# Fitting a minibinder to tetrahydromethanopterin S-methyltransferase subunit A

How does a small helical protein grip a surface made largely of loops, where charged side chains, nonpolar groups and exposed backbone lie side by side? Covering nonpolar groups is generally favorable, but a polar group that loses its water needs a new partner. This site on tetrahydromethanopterin S-methyltransferase subunit A, from Euryarchaeota, poses that problem for a 74-residue minibinder.

Target sequence: MVEKKSVEEWPPVVGDYTTGDVESAVAVVTLGSHMENTPVDAGASISGPLHTENLGIEKVIANVVSNPNLRFLVVCGAEVQGHITGQSIKALYENGADPEKKRINGATGAIPYVENLNEEAIQRFRDQVEVIDLVDVEDPHQIQAQIKECLAQDSGAFEEESLVIKLPKEELKSTHSTENT

Starting binder: GPVTPEDTYKVLYPVQQSYEAGERLIRDEVINFARRKGFSDKQIRIILKNIVETLKGFPDYEDAIRQVREILAQ

Predicted complex (target, then binder):
């Protein structure tokens, strides 16, 4: 097992999630479902819903690649209508995104654009974790069993250090400076 | 040139961010933002129509759609 890495001030991106052991290899997204502490109680380092195939995916990726101890992303819960967020994050894992348009290749959600993810961030995500497809699975026993199976397969931390992704908020309001971007 | 889906997203993205932050949309700010991105008033009206059509039917954006429709009604 590769040695676990120290991670400070994790997760860096705020959101609607519960956290557990920062050294755990397993992150969980519950899509349209709310599962409270169920995934963390089984040993996941982080668990929360994932509602949007653009902003939400960016936040998940940013938090995952900032913690090299994460080696599995369990995608479970009810698929989100219209956004199709579970399919979209799986498509990001499998196919990446168009480097110019920033559109997730093969995603069928309404607005699957990851404007703030460059090619390095996407490749790091695809190299660092294995995505486990439990889309439409809400049974807490099945989800917890999958988490424990992933923990038993933990090979240790990813070989690279934490990757920090900036997710700037573009302000609709003009500041006191010129800002054509 | 014609408005592309990517052009529409450039304006849609900060609207979504404002909504996630709990901020109210202010009509002039959306239009002024789009102008700063280099869009003409004609292009901006097309972009706003596209935002409505893209988000129509998603309950989580009903208020944003209503506010954008008010901008278009001006």
């Amino acid at each position: 097992m590769v040695e676990k890495k120290s991670v400070e001030e994790w997760p860096p991106v705020v959101g609607d999630y519960t956290t557990g052991d920062v050294e755990s290899a397993v992150a969980v997204v519950t899509l349209g479902s709310h599962m409270e502490n169920t995934p963390v109680d089984a040993g996941a380092s982080i668990s929360g819903p994932l509602h949007t195939e653009n902003l939400g995916i960016e936040k998940v990726i940013a938090n995952v690649v900032s913690n090299p101890n994460l080696r599995f992303l369990v995608v479970c819960g009810a698929e989100v209508q219209g956004h199709i967020t579970g399919q979209s994050i799986k498509a990001l894992y499998e196919n990446g995104a168009d480097p110019e348009k920033k559109r997730i290749n093969g995603a069928t959600g309404a607005i699957p654009y990851v404007e703030n993810l460059n090619e390095e961030a996407i490749q790091r995500f695809r190299d660092q974790v294995e995505v486990i497809d439990l889309v439409d699975v809400e049974d807490p026993h099945q989800i917890q069993a999958q988490i424990k199976e992933c923990l038993a397969q933990d090979s240790g931390a990813f070989e690279e250090e934490s990757l920090v992704i900036k997710l700037p908020k573009e302000e609709l309001k003009s500041t006191h400076s010129t800002e054509n971007t | 040139g014609p408005v592309t889906p990517e052009d529409t997203y450039k304006v849609l993205y900060p609207v979504q961010q404002s909504y996630e932050a709990g901020e109210r949309l202010i009509r002039d700010e959306v239009i002024n933002f789009a102008r700063r991105k280099g869009f003409s008033d004609k292009q901006i009206r097309i972009i706003l129509k596209n935002i409505v059509e893209t988000l129509k039917g998603f309950p989580d954006y009903e208020d944003a759609i209503r506010q954008v429709r008010e901008i278009l009604a001006q």

All structures and binding effects here are computed predictions, and experiments might show something different. Each mutant is made from the reference, the best design so far, and compared with it. Mutations are always in the binder.

## The first helix and the binder's loop

Binder Y13, in the first helix, rests against target L55 and hydrogen-bonds to target E58 and N116. What does Y13→T do?

The mutant ranks far worse, and no reliable bound arrangement emerges. Threonine keeps a hydroxyl, but is probably too short to reach the same partners or replace the ring's packing.

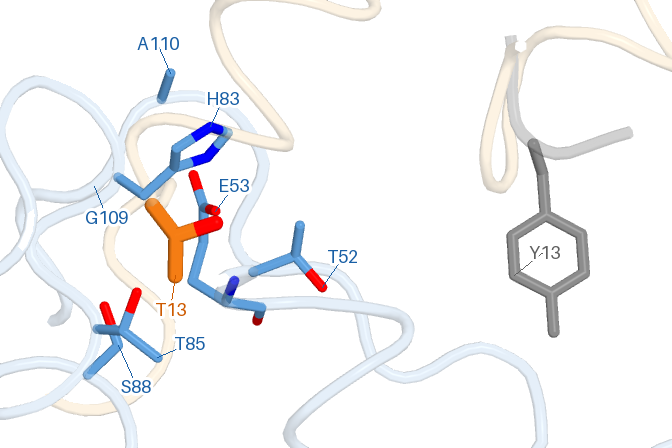
Y13→T, overlaid on the reference pose, with the old side chain gray, the new one orange, and target residues including T52, H83 and A110 blue. Throughout, dashed lines are the polar contacts of just the one model drawn; only those that persist from model to model count as bonds in the text.

Binder Q16 hydrogen-bonds to target N54 and touches L55, while D60, in a binder loop, hydrogen-bonds to target H83. How does Q16→L + D60→N fare?

Predicted binding is reduced, and the binder's placement is uncertain. Leucine cannot make glutamine's side-chain hydrogen bond, and asparagine removes a charge beside the histidine. Either could be responsible.

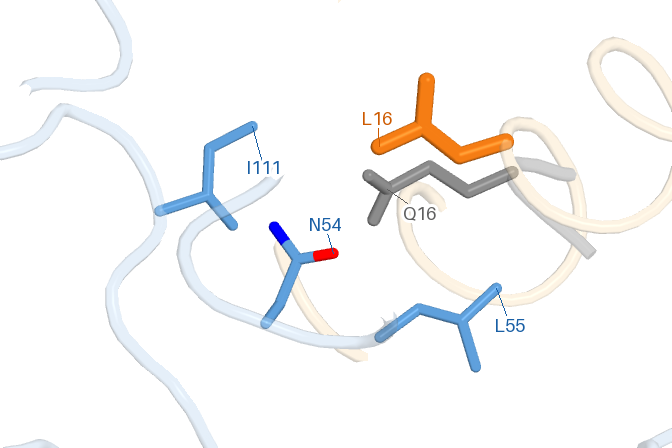
Q16→L beside target N54, L55 and I111.

A21, in the binder's first helix, only grazes target K169. What follows from A21→E?

This mutant is inferior by the score. A glutamate near a lysine might suggest a salt bridge, but no dependable pose supports one, and the contacts leave the loss unexplained.

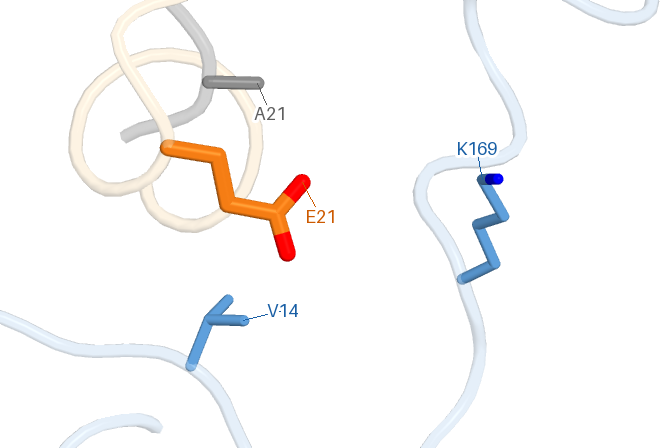
A21→E with target V14 and K169.

Binder S18, on the same helix, lightly brushes target K169 and L172, and binder D60 bonds to target H83. Where does S18→F + D60→I rank?

It ranks worse, with no well-defined complex. The ring may crowd its neighbors, or the loss of aspartate's hydrogen bond may matter more.

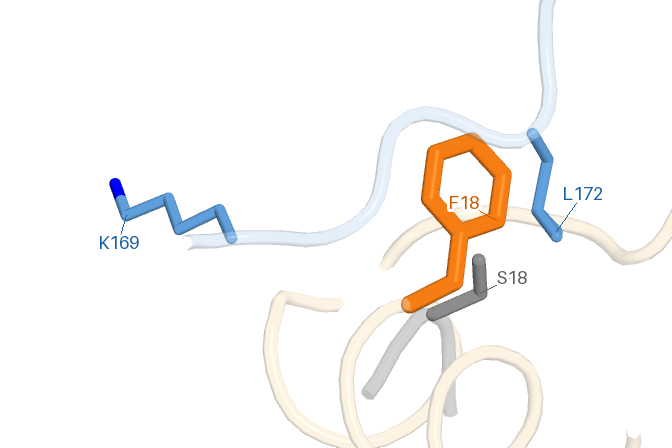
S18→F near target K169 and L172.

In the first helix, binder Y9 lies against target Y113 and hydrogen-bonds to its backbone and to target N54. Binder E20 touches target L55 and forms a salt bridge with target K59. What is the effect of Y9→F + E20→F?

Predicted binding is greatly reduced, and the binder cannot be placed reliably. Both mutations remove polar groups that had partners, a plausible cost that cannot be divided between them.

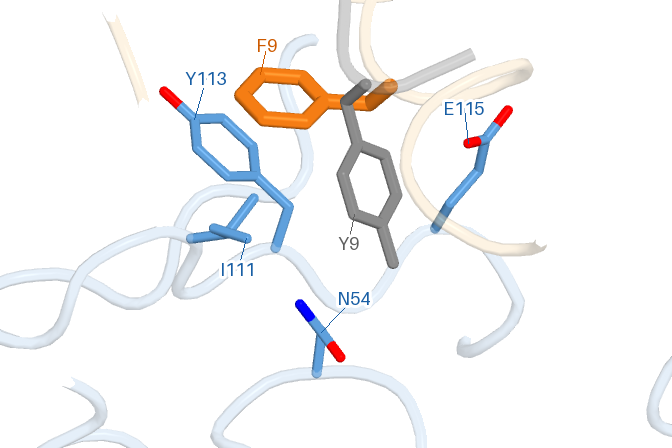
Y9→F among target N54, I111, Y113 and E115.

Early in the first helix, binder E6 leans on target K101. How does E6→S compare?

The serine mutant ranks worse. Its pose is unresolved, but a side chain this short and uncharged probably has less to offer the lysine.

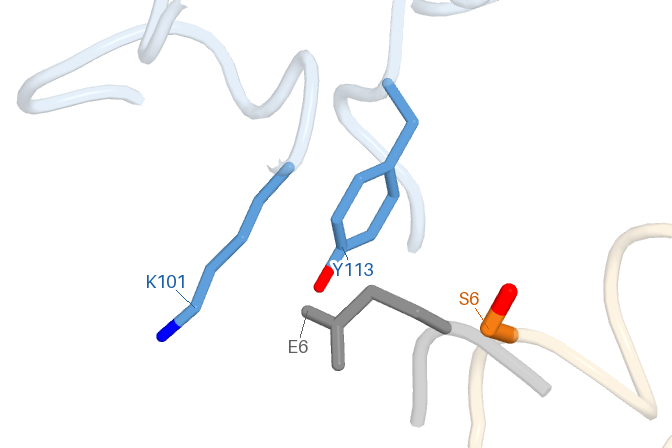
E6→S with target K101 and Y113.

What happens with E20→T alone, which replaces the binder glutamate that meets target L55 and K59?

The result is far inferior by the score and has no trustworthy pose. Threonine cannot keep the salt bridge, and its branching near the backbone suits helices poorly, so both charge and shape may contribute.

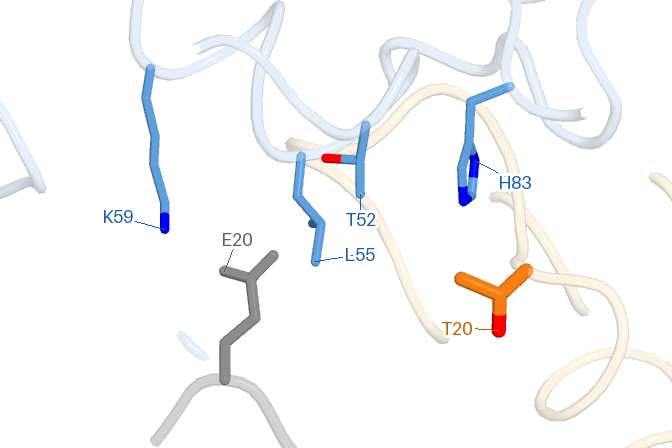
E20→T, overlaid on the reference pose, with target T52, L55, K59 and H83.

Binder Y9 bonds to target N54 and the Y113 backbone, while binder P14 sits within the first helix against target E170 and L172. What comes of Y9→H + P14→A?

Predicted binding is greatly improved, and this mutant becomes the reference. H9 keeps target N54 as a hydrogen-bond partner, still rests on Y113, and now touches and bonds to E115. A14 stays against target L172. Elsewhere, binder S18, F33 and F58 gain contact with target L172, E171 and I111, respectively, while binder E20 and E23 lose their salt bridges and E20 eases off target L55.

Histidine may suit this polar patch better, and alanine restores the backbone NH that proline denies a helix. Neither mutation can be credited alone.

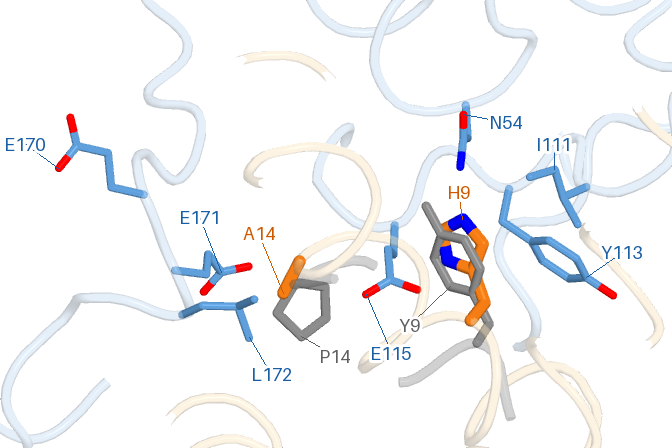
Y9→H + P14→A with target residues including N54, Y113, E115 and L172.

## The helices facing target L55 and P168 to K173

Binder E20 now only skims target T52 and L55, and F33, in the binder's second helix, lies against target E171 and L172. How does E20→N + F33→Y rank?

It ranks worse. Y33 retains the packing and adds a hydrogen bond to target E170, so the contacts do not explain the decline. Stripping water from the hydroxyl, or placing asparagine in a helix, might cost more than the bond returns.

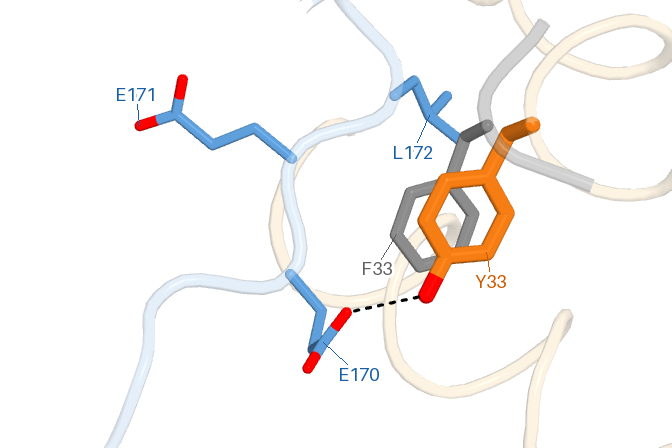
F33→Y beside target E170, E171 and L172.

In this reference, binder Y13 nestles against target L55, E58 and P168 and hydrogen-bonds to E58. What does Y13→L bring?

Predicted binding is sharply reduced. L13 touches target E115 instead, and binder F58 loses target I111. Together with the threonine mutant, this suggests that the site favors tyrosine's combination of reach, ring and hydroxyl.

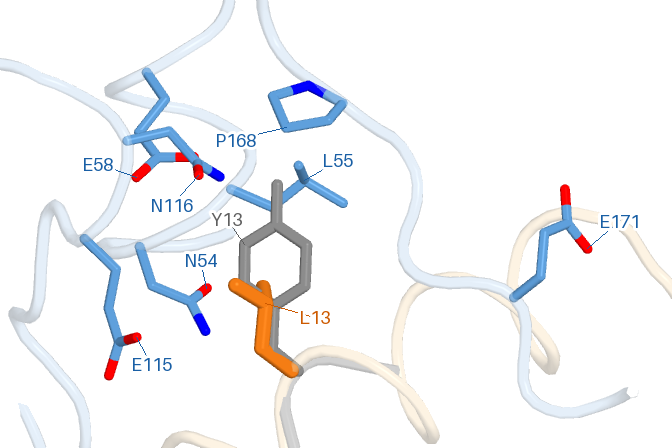
Y13→L with target residues including L55, E58, E115 and P168.

Binder Q17, in the first helix, hydrogen-bonds to the target backbone at P168 and E171. Binder E29, in the second, hardly reaches target L172 and K173. What about Q17→K + E29→Q?

The pair is inferior by the score. Q29 settles against target L172, but K17 keeps only the bond to P168. An amide can both donate and accept hydrogen bonds, whereas lysine only donates, which may account for the difference.

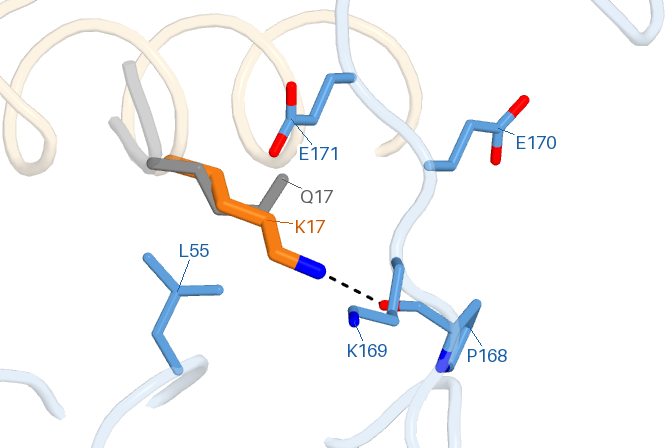
Q17→K with target L55 and P168 through E171.

## The flanks of the interface

F58, in the binder's loop, covers target G82, H83, A110 and I111. How does F58→L fare?

It ranks better and is carried forward as the reference. L58 gives up target I111 but keeps the other contacts, and binder Y61 comes to rest on target H83. The smaller nonpolar side chain may let the loop seat more comfortably.

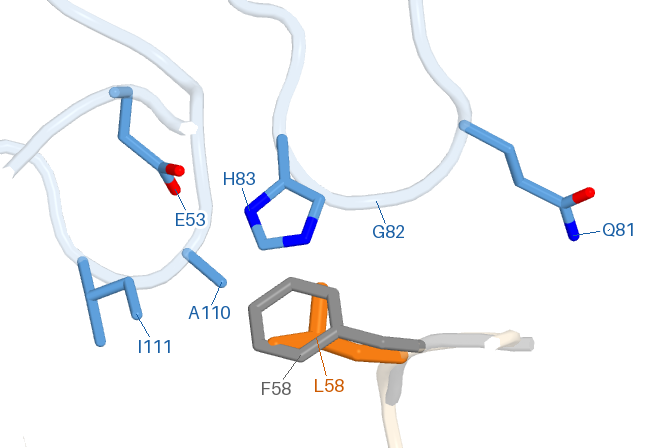
F58→L with target residues including G82, H83, A110 and I111.

Binder E6 now lies against target K101 and Y113. What does E6→M change?

Predicted binding is reduced. M6 shifts to target K102 and E115. Although the second helix gains contacts, binder Y13 loses its packing against target E58 and P168, and binder Q17 loses its bond to target E171. Since serine also ranks worse here, glutamate's charge may help position the helix.

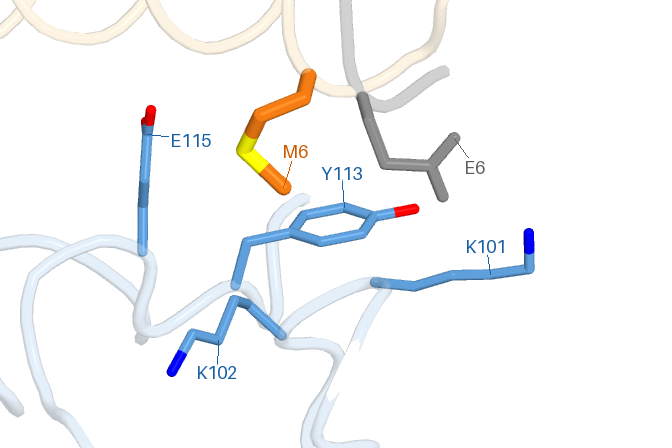
E6→M among target K101, K102, Y113 and E115.

Binder R35, in the second helix, has no lasting target contact, while binder L58 meets target G82, H83 and A110. Where does R35→D + L58→A land?

It ranks far worse and yields no convincing complex. Alanine may be too small to fill leucine's place, though reversing a charge with aspartate could also unsettle the binder's own helix.

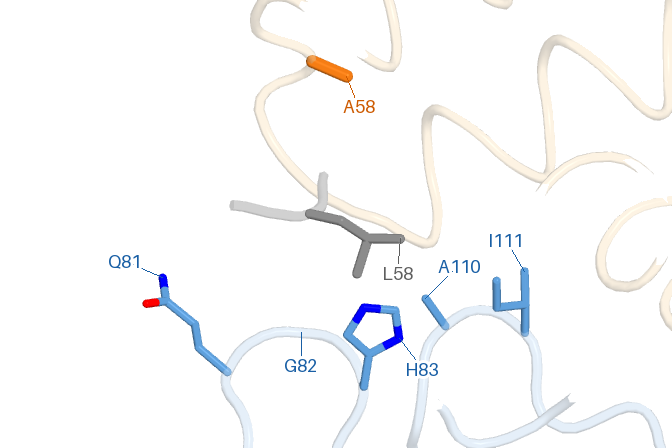
L58→A, overlaid on the reference pose, with target residues including G82, H83 and A110.

## The central face of the first helix

Binder A14 tucks against target E171 and L172. What results from A14→L?

This mutant is far inferior by the score. L14 touches target E170 and L172, but binder Y13 and Q17 both lose contacts with target P168, and Q17 also leaves K169. The extra bulk probably displaces this stretch of the target.

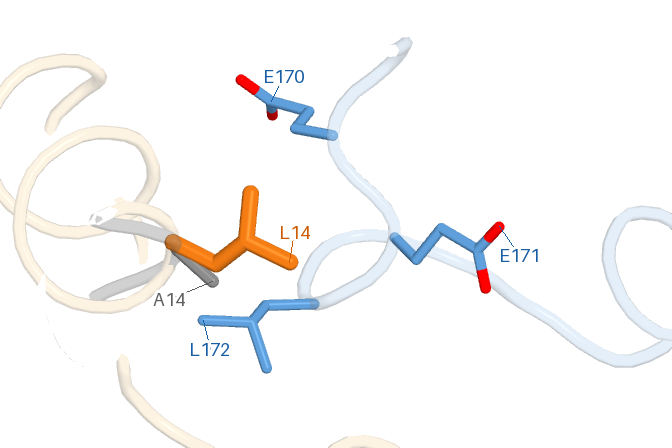
A14→L beside target E170, E171 and L172.

Binder Q17 touches target L55 and K169 and bonds to the backbone of P168, E170 and E171. Binder E53, in the third helix, makes no consistent contact. How does Q17→Y + E53→N compare?

It ranks worse. Y17 retains only the contact with target L55, and binder E23 loses a salt bridge to target K173, amid other gains and losses. The missing backbone bonds are a likely cause, although N53 may contribute.

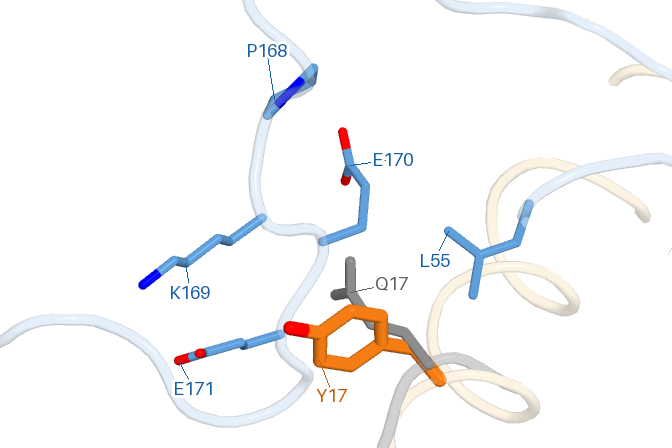
Q17→Y with target L55 and P168 through E171.

Binder K10 just brushes target E115, and binder Q17 holds the target backbone as before. What does K10→N + Q17→E do?

Predicted binding is greatly reduced. N10 has no stable partner, and E17 scarcely meets target L55 and E170. Binder D60 gains a bond to target H83, but binder Y13, E23 and V30 lose contacts. Charged glutamate cannot donate hydrogen bonds, and both mutations make the binder more negative near target glutamates, which may add repulsion.

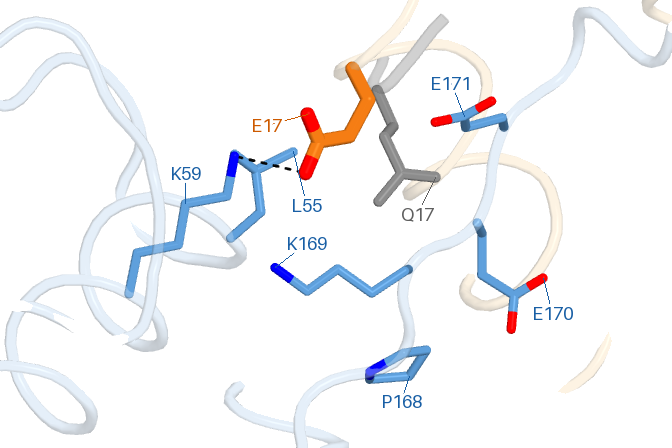
Q17→E with target L55, K59 and P168 through E171.

Binder H9 bonds to target N54 and E115 and rests on Y113, while binder E29 only grazes target L172 and K173. What follows from H9→E + E29→P?

The mutant ranks far worse, and its placement is uncertain. E9 may repel target E115, proline may disrupt the second helix, or both.

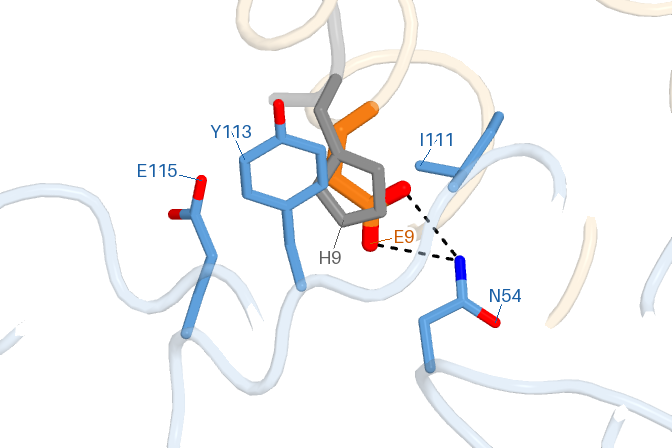
H9→E among target N54, I111, Y113 and E115.

## The interface as a whole

The best design of the series carries Y9→H + P14→A + F58→L. It ranks far better than the start, and its interface is predicted with confidence.

Final binder: GPVTPEDTHKVLYAVQQSYEAGERLIRDEVINFARRKGFSDKQIRIILKNIVETLKGLPDYEDAIRQVREILAQ

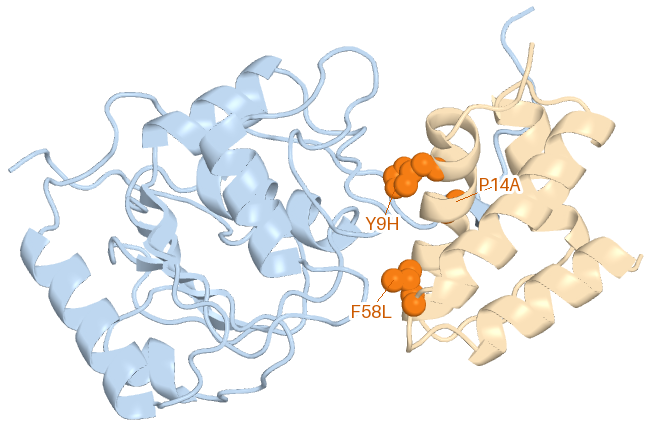
The final complex, with the target pale blue, the binder pale orange, and the mutated side chains H9, A14 and L58 as orange spheres.

The predictions favor a first helix with well-matched polar groups. Tyrosine at binder position 13 covers target L55 and P168 while bonding to E58 and N116, and glutamine at 17 reaches the target backbone at P168, E170 and E171. Histidine at 9 and glutamine at 16 share target N54, and glutamate at 6 lies beside target K101. The evidence for positions 9, 16 and 17 comes only from paired mutations.

Nonpolar contacts appear to depend on size. A small alanine at binder position 14 joins S18, V30 and F33 around target L172. Leucine at 58 is preferred to phenylalanine against target G82, H83 and A110, with binder P59 and Y61 alongside.

The predictions argue against bulk at 14 and against shortening 13 to threonine or leucine. More tentatively, they disfavor replacing the amide at 17, putting proline within a helix, and adding negative charge near the target's glutamates.